Substitutions in an antibody Fv against a Y3-like glycan binding domain from Exidia glandulosa

Target, Y3-like domain-containing protein: MRVLLISCVITLGLFVRGTRAGCFGGNGQVLDCSAHIDPFCTTQTTAFAAGDTLHACYGQEGHRCDLMTQNLGTANTSKFNDCVTAMNLMQIQCNGMGGTFQVGNFLYTYDPNSPTCALLD
Starting antibody Fv, heavy chain (HC) and light chain (LC): VH: EVQLQQSGPELVKPGASVKISCKASGYTLTSAHINWMKQSPEKSLEWIGEIVPDTGETTDNQKFKAKATLTVDKSSSTAYMQLKSLTSEDSAVYYCARPSIRYWGQGTSVTVSS VL: DIVLTQSPASLAVSLGQRATISCRASESVSEDSLKYVQWYQQKPGQPPKVLIYAGSLLFSGVPARFSGSGSGTDFSLNIHPVEEDDIAMYFCQQNLDDPTTFGGGTKLEIK

Backbone model:
């Protein structure tokens, strides 16, 4: 069912009310992806060019965890501790729904999803 | 569920070595760093270092560089810390943990006595 | 290394009252709207258990009577109302810079 994006609606399955700092709305998958945070943040060993995105999918319990880092600025590196702290912040603050959080020029995404990760060719 | 199970207590003599194990379950060991901490009886926690299980690369606190050697056995999902040339100042509880510090082993008590 | 100084080292509080524990860092541990400070509880014979993440976020399963606040170099853990189950050691930790460092600890007792 598509969610109607309306500012301040009172009753329906709609636009997220009172979201904190980039938390995803009420039609997100509730799943604890915290076990994947350290592995994901460990993979960020090389510099990101401007606009580069690193995306990892982790299958879990018939669902998946999509974790992402995107460089919104000029070429730079993502610090491990920034990644880990932002990902854990989202896991805790967004009540298992996931979200995004920006640290400096890096955008971190913690996104519990369905279904499980698709196999590639 | 993620779990870190450490080896049991050690009573050893000065000058000896001890090897503490940390067995991971509920996740693939090679997917995350393993950190090691020391907690002496009268002190807070001190970070000893970490190991990247996939590559075996370590990052060590300079204070412990000559004291501790970190290794991993991927086939058994087990990380190890060897403490050498033990003195009474090495008597402590030692913990393994993941970097987010959500997941701690139960601790291994090492007692060095003459 | 970033030095964390906790105060007080020991604290005795009556049941139902407020306990406040301070953690001061030798340099700022707030950066880019993140607070790189965690709080832990440790009971005898047990590993530390995280209470507060990133300065103020209550970890899952932790009672709401625990709260964290602060920024920059000054952080606090609050416990209100204090219960008997809260008798423990409490540590702050910073993860802004390596090596990660911990405060000296605060022992909470009931009067």
């Amino acid at each position: 069912m598509r969610v109607l994006l309306i500012s301040c609606v009172i009753t329906l399955g709609l636009f997220v009310r009172g979201t904190r700092a980039g938390c995803f709305g009420g039609n997100g998958q509730v799943l604890d992806c915290s076990a994947h945070i350290d592995p994901f943040c460990t993979t960020q060993t090389t510099a990101f060019a401007a606009g580069d995105t690193l995306h990892a999918c982790y299958g879990q319990e018939g669902h998946r965890c999509d974790l992402m880092t995107q460089n919104l600025g000029t070429a730079n590196t993502s610090k491990f501790n920034d990644c880990v702290t932002a990902m854990n912040l989202m896991q805790i603050q967004c009540n298992g729904m996931g979200g995004t959080f920006q640290v400096g020029n890096f955008l971190y995404t913690y996104d519990p999803n369905s279904p499980t990760c698709a196999l590639l060719d | 569920e993620v779990q870190l199970q450490q080896s049991g207590p050690e009573l050893v003599k000065p000058g000896a070595s001890v090897k503490i194990s940390c067995k991971a379950s509920g996740y693939t060991l090679t997917s995350a760093h393993i950190n090691w901490m020391k907690q002496s009886p009268e002190k807070s926690l001190e970070w000893i270092g970490e190991i990247v299980p996939d590559t075996g690369e370590t990052t060590d606190n300079q204070k412990f560089k000559a004291k501790a050697t970190l290794t991993v056995d991927k086939s058994s999902s087990t990380a190890y810390m060897q403490l050498k040339s033990l003195t009474s100042e090495d008597s402590a509880v030692y913990y393994c943990a993941r970097p987010s510090i959500r997941y701690w082993g139960q601790g291994t008590s090492v007692t060095v006595s003459s | 290394d970033i030095v964390l100084t906790q105060s007080p080292a020991s604290l005795a509080v009556s049941l139902g009252q407020r306990a406040t524990i301070s953690c001061r860092a030798s340099e700022s541990v707030s950066e880019d709207s993140l607070k790189y400070v965690q709080w832990y509880q440790q009971k005898p014979g047990q590993p530390p258990k995280v209470l507060i993440y990133a300065g103020s976020l209550l970890f899952s399963g932790v009672p709401a009577r625990f709260s964290g606040s602060g920024s920059g170099t000054d952080f606090s853990l609050n416990i209100h109302p204090v219960e008997e189950d809260d008798i423990a050691m409490y540590f702050c930790q910073q993860n802004l810079d390596d090596p990660t460092t911990f405060g000296g600890g605060t022992k909470l007792e009931i009067k």

The target is a glycan binding protein from the fungus Exidia glandulosa, and the sequence shown may be one domain of it. Binder residues carry the tag HC or LC and are numbered sequentially along each chain; residues without a tag belong to the target. The site is mostly helical. HC sits over Ser34 to Pro39 and Thr42, and reaches Asn88 and Gln91. LC covers the helical stretch from Asn81 to Ile92 and the strand at Phe101 to Val103. The surface mixes acids (Asp38, Asp82), greasy side chains (Phe80, Leu89, Ile92, Phe101) and polar ones. The structures are models, and each effect reported here rests on how a structure prediction model scores the interface, not on a measurement.

The first mutant carries HC Arg102→Gln, in CDR-H3. In the parent sequence this arginine lies against Ser34 and hydrogen-bonds to Asn88 and Gln91. The mutant is predicted to bind worse, so the parent sequence stays. Gln102 makes no lasting contact with the target; the shorter, uncharged side chain probably cannot replace what arginine does here.

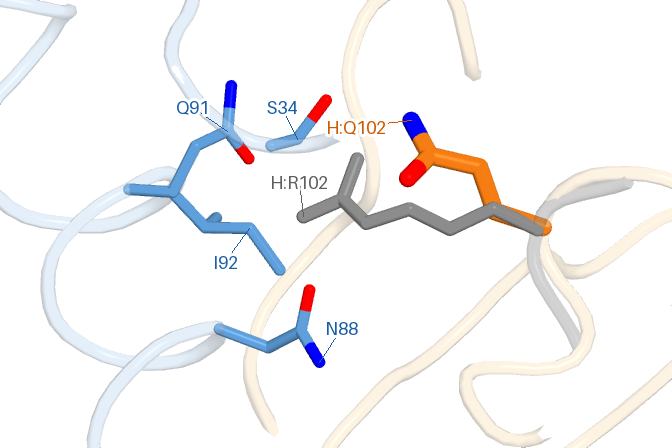
Close-up of HC Arg102→Gln near Ser34, Asn88, Gln91 and Ile92, with the old side chain gray, the new one orange and the target blue. Throughout, dashed lines are the polar contacts of just the one model drawn; only those that persist from model to model count as bonds in the text.

Next comes LC Tyr36→Gln, in CDR-L1. Tyr36 hydrogen-bonds to Asp82 and rests on Thr85. Predicted binding is far worse, and the substitution is dropped. The model no longer places the binder reliably, so there are no new contacts to read. Glutamine is polar but lacks the aromatic ring, which may be what this spot needs.

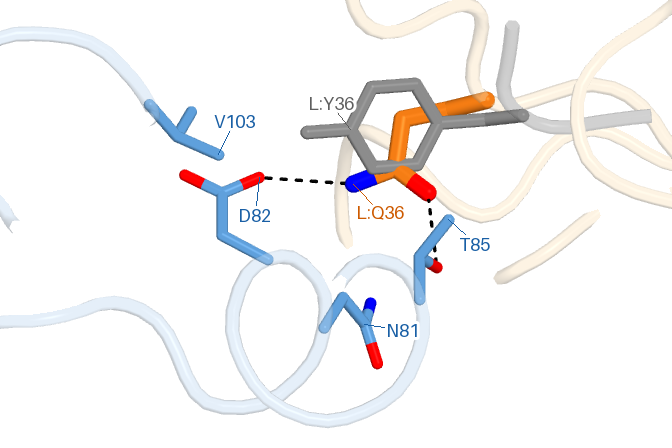
Close-up of LC Tyr36→Gln near Asn81, Asp82, Thr85 and Val103.

HC His33→Arg alters CDR-H1, where the histidine packs against Thr42. This mutant is predicted to bind better than the parent sequence and replaces it. Arg33 still touches Thr42 and now also covers Phe80, while HC Tyr27 gains contact with Ala35. The longer side chain likely helps by covering more of the target.

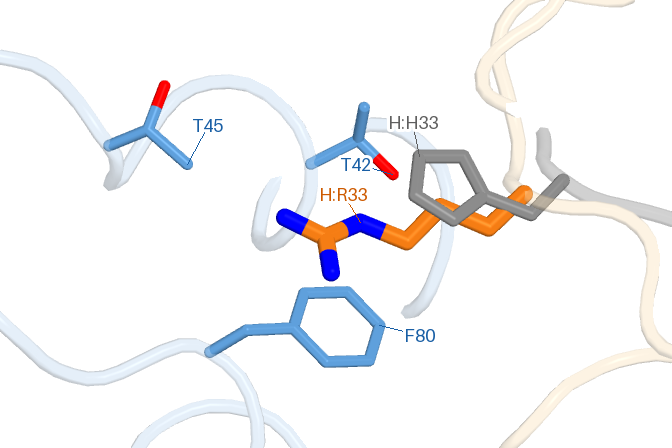
Close-up of HC His33→Arg near Thr42, Thr45 and Phe80.

With Arg33 in place, LC Glu31→Lys reverses a charge in CDR-L1. Glu31 has only a marginal contact with Lys79. The mutant is predicted to bind better and becomes the new parent sequence. Lys31 forms a salt bridge with Asp82, although it also sits close to the like-charged Lys79. The attraction to Asp82 presumably outweighs that repulsion.

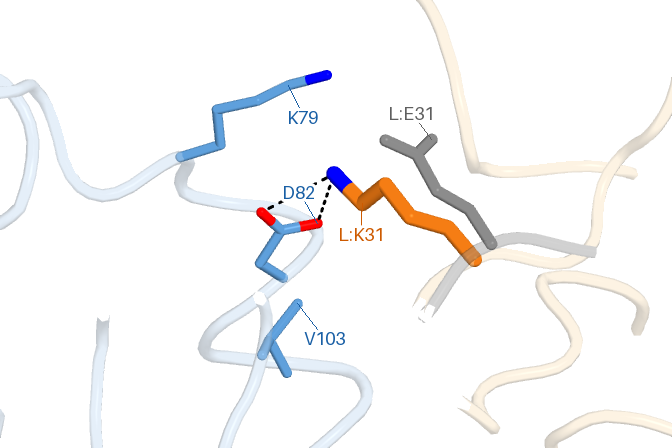
Close-up of LC Glu31→Lys near Lys79, Asp82 and Val103.

LC Leu57→Thr falls in CDR-L2, where leucine packs on Leu89 and Ile92. The mutant is predicted to bind worse than the parent sequence, which is kept. Thr57 still touches both residues and adds Gln93, so the contact list alone does not explain the drop; a smaller, more polar side chain probably buries less greasy surface. On HC, Tyr27 loses a hydrogen bond to His36 and Arg33 its packing on Thr42, while Tyr103 gains a hydrogen bond to Ser34.

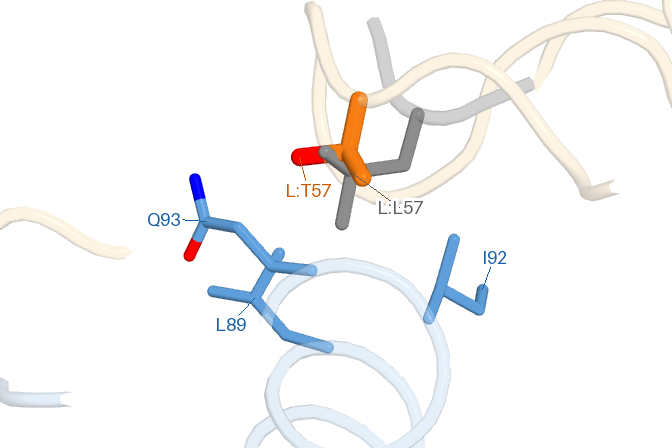
Close-up of LC Leu57→Thr near Leu89, Ile92 and Gln93.

In CDR-L1, LC Asp32→Trp replaces a side chain that packs on Val103 and hydrogen-bonds to the backbone of Gly104. The mutant is predicted to bind about as well as the parent sequence, so nothing is carried forward. Trp32 packs on Val103 and Gly104, but the neighboring LC Lys31 loses its salt bridge with Asp82. The added aromatic surface may roughly offset that loss.

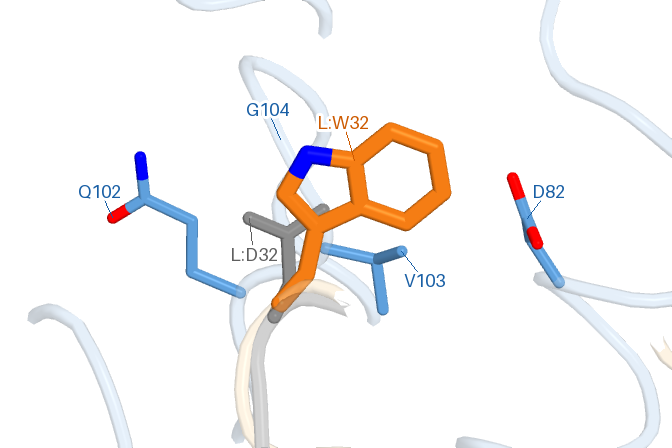
Close-up of LC Asp32→Trp near Asp82, Gln102, Val103 and Gly104.

HC Ser31→Asp places an acid in CDR-H1. The backbone of Ser31 hydrogen-bonds to Thr42. This mutant, too, is set against the parent sequence with HC Arg33 and LC Lys31, and it is predicted to bind worse. Asp31 packs on Pro39 but loses the Thr42 bond, and contacts from HC Tyr27, Ala32 and Arg102 fall away as well. A new negative charge near the acidic Asp38 may be unfavorable.

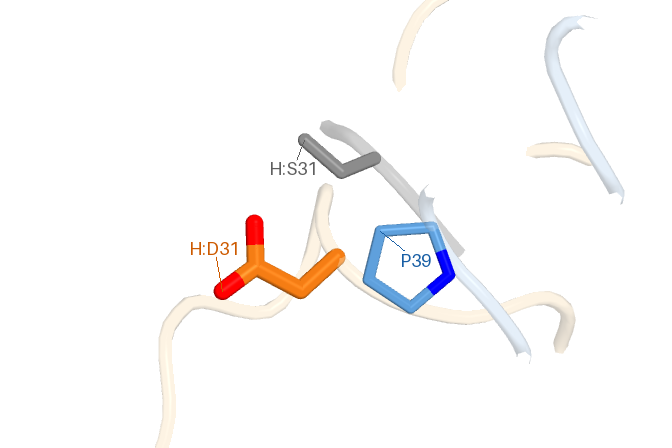
Close-up of HC Ser31→Asp near Pro39.

LC Asn95→Asp, in CDR-L3, exchanges an amide for an acid of nearly the same size. Asn95 makes a backbone hydrogen bond to Asn81 and a side-chain one to Thr85. Binding is predicted to be worse, and the parent sequence stands. The backbone bond survives, but the one to Thr85 is gone, and LC Leu34 no longer touches Ala86. The lost side-chain bond is a likely cause.

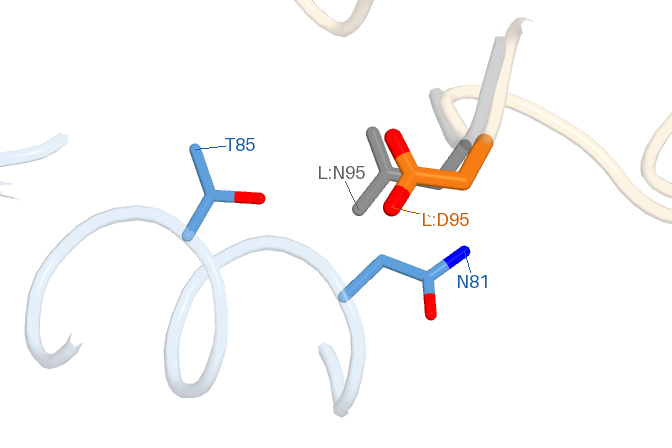
Close-up of LC Asn95→Asp near Asn81 and Thr85.

HC Ile101→Val trims a greasy side chain in CDR-H3 that has no steady contact with the target. The mutant is predicted to bind better, and Val101 joins the parent sequence. Valine does not touch the target either, so the contacts offer no explanation for the gain.

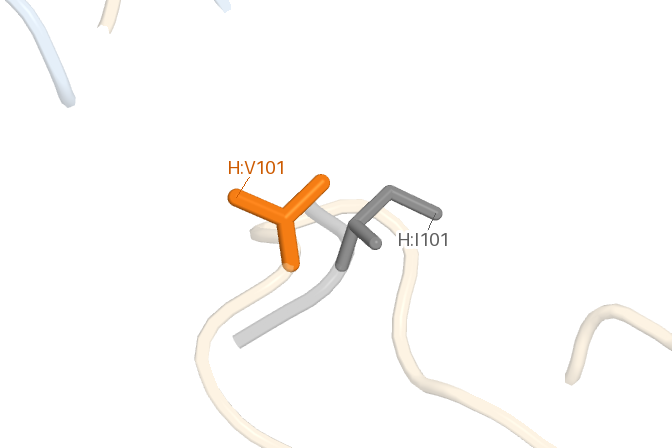
Close-up of HC Ile101→Val, with no target residue close enough to be drawn.

HC Ala32→Leu enlarges a small CDR-H1 residue that packs on Asp38 and Pro39. Against the parent sequence, now with Val101, the mutant is predicted to bind far worse and is set aside. Leu32 holds no steady contact, and HC Ser100 loses its backbone hydrogen bond to Asp38. The larger side chain probably does not fit in the space that alanine occupies.

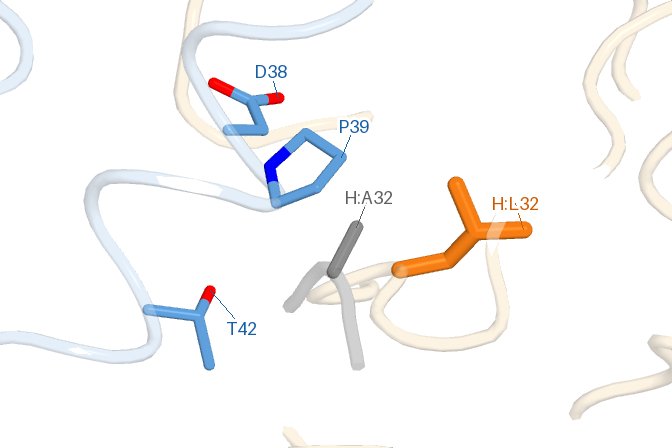
Close-up of HC Ala32→Leu near Asp38, Pro39 and Thr42.

LC Tyr53→Asn changes a framework residue beside CDR-L2. Tyr53 spreads over Thr85, Asn88 and Ile92. The prediction is much weaker binding, and the tyrosine stays. Asn53 reaches only Ile92, which suggests that the broad aromatic surface matters here.

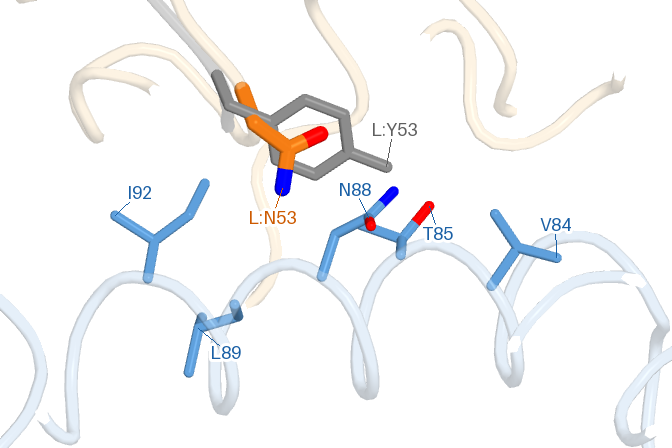
Close-up of LC Tyr53→Asn near Val84, Thr85, Asn88, Leu89 and Ile92.

HC Arg33→Trp revisits a CDR-H1 position already changed once. Arg33 packs on Thr42 and Phe80, and its backbone hydrogen-bonds to Thr42. The tryptophan mutant is predicted to bind worse, leaving Arg33 in the parent sequence. Trp33 touches the same two residues, but the backbone bond is missing, which may account for the loss.

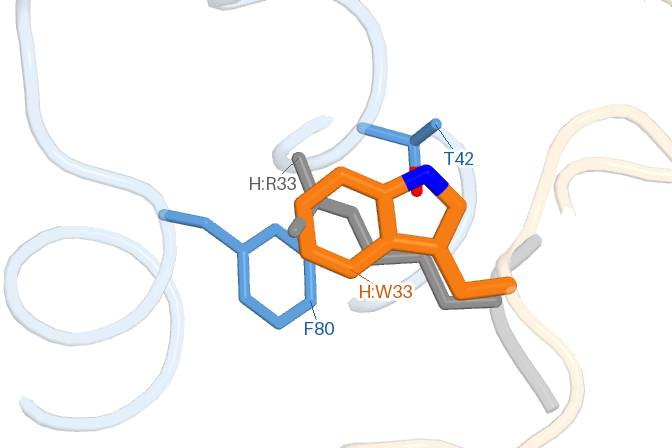
Close-up of HC Arg33→Trp near Thr42 and Phe80.

LC Ser33→Pro also lies in CDR-L1, where serine has only slight contact with Phe101. The mutant is predicted to bind worse and goes no further. Pro33 does pack on Phe101, yet the adjacent LC Asp32 loses both Val103 and its bond to the backbone of Gly104. Proline's rigidity may disturb the loop.

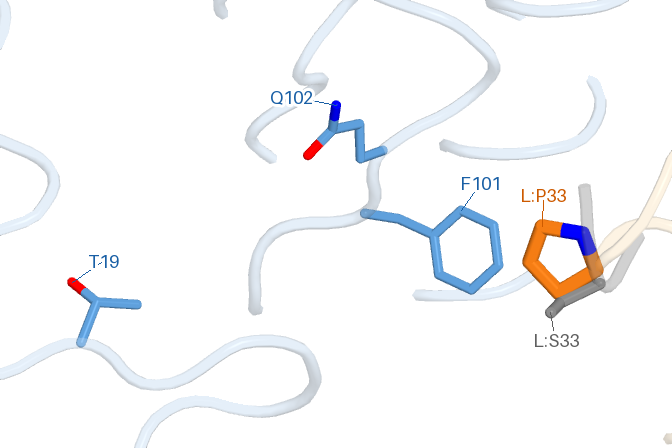
Close-up of LC Ser33→Pro near Thr19, Phe101 and Gln102.

HC Arg102→Thr returns to the CDR-H3 arginine that packs on Ser34 and hydrogen-bonds to Asn88 and Gln91. Predicted binding is again worse, and Arg102 is retained. Thr102 has no steady contact, as with glutamine earlier, and HC Tyr27 also loses His36 and Pro39. Threonine is probably too short to reach these partners.

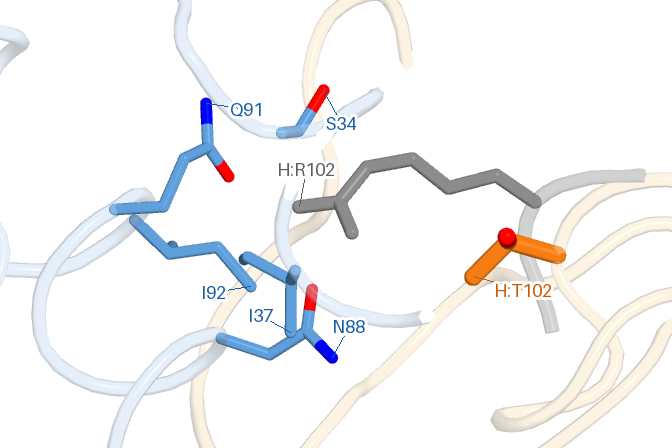
Close-up of HC Arg102→Thr near Ser34, Ile37, Asn88, Gln91 and Ile92.

HC Arg98→Tyr replaces another CDR-H3 arginine, one that packs on Asp38 and forms a salt bridge with it. The mutant is predicted to bind far worse, so the parent sequence is unchanged. Tyr98 has no steady contact. HC Ser31 and Arg33 pick up new hydrogen bonds to Pro39, Asp38 and Thr42, but HC Tyr27 loses its contacts with His36 and Pro39. Losing the positive charge opposite Asp38 is the likeliest reason.

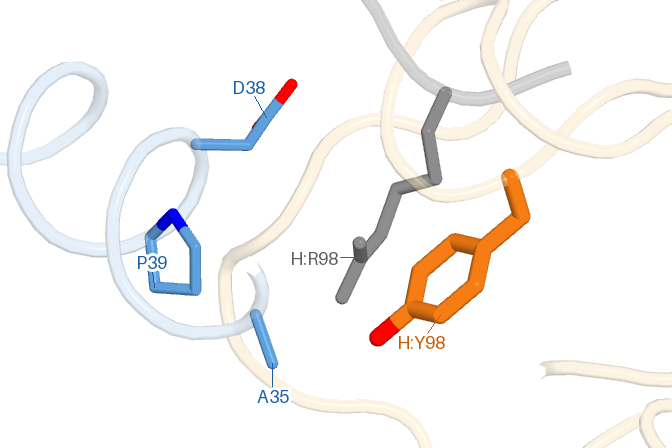
Close-up of HC Arg98→Tyr near Ala35, Asp38 and Pro39.

The best design overall carries HC His33→Arg, HC Ile101→Val and LC Glu31→Lys. It is predicted to bind far better than the starting Fv, though confidence in its modelled interface is only moderate.

Best design, HC and LC: VH: EVQLQQSGPELVKPGASVKISCKASGYTLTSARINWMKQSPEKSLEWIGEIVPDTGETTDNQKFKAKATLTVDKSSSTAYMQLKSLTSEDSAVYYCARPSVRYWGQGTSVTVSS VL: DIVLTQSPASLAVSLGQRATISCRASESVSKDSLKYVQWYQQKPGQPPKVLIYAGSLLFSGVPARFSGSGSGTDFSLNIHPVEEDDIAMYFCQQNLDDPTTFGGGTKLEIK

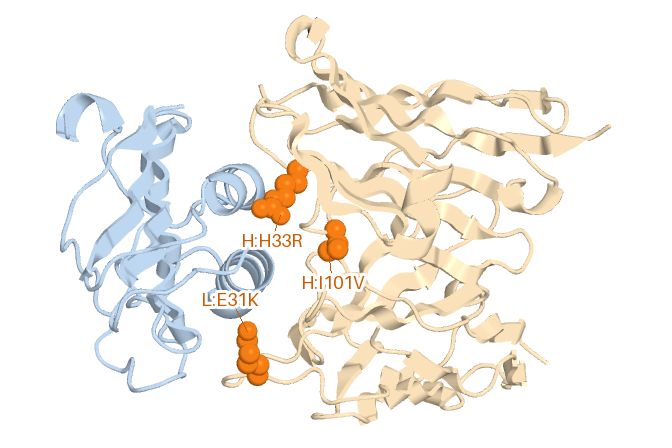
The whole complex, with the target pale blue, the binder pale orange and the side chains that differ from the start shown as orange spheres.

On HC, the predictions favor a positive charge at position 98, facing Asp38, and arginine at 102, where both glutamine and threonine lose the contacts with Ser34, Asn88 and Gln91. Position 33 prefers arginine to histidine or tryptophan. Position 32 is best kept small, since leucine is costly, and an acid at 31 is unfavorable. Valine at 101 is favored over isoleucine for reasons the contacts do not show.

On LC, tyrosines at 36 and 53 appear to carry much of the interface, and the polar replacements tried there cost the most. Position 57 wants a greasy side chain against Leu89 and Ile92, position 95 an amide rather than an acid, and position 31 a positive charge that can pair with Asp82. Position 32 tolerates either aspartate or tryptophan, while proline at 33 is best avoided. HC Pro99 and Ser100 and LC Leu34 and Phe59 also touch the target, but no substitution tests them. In short, this target seems to want positive charge opposite its acids, aromatic and greasy cover over its helices, and little added bulk near Asp38 and Pro39.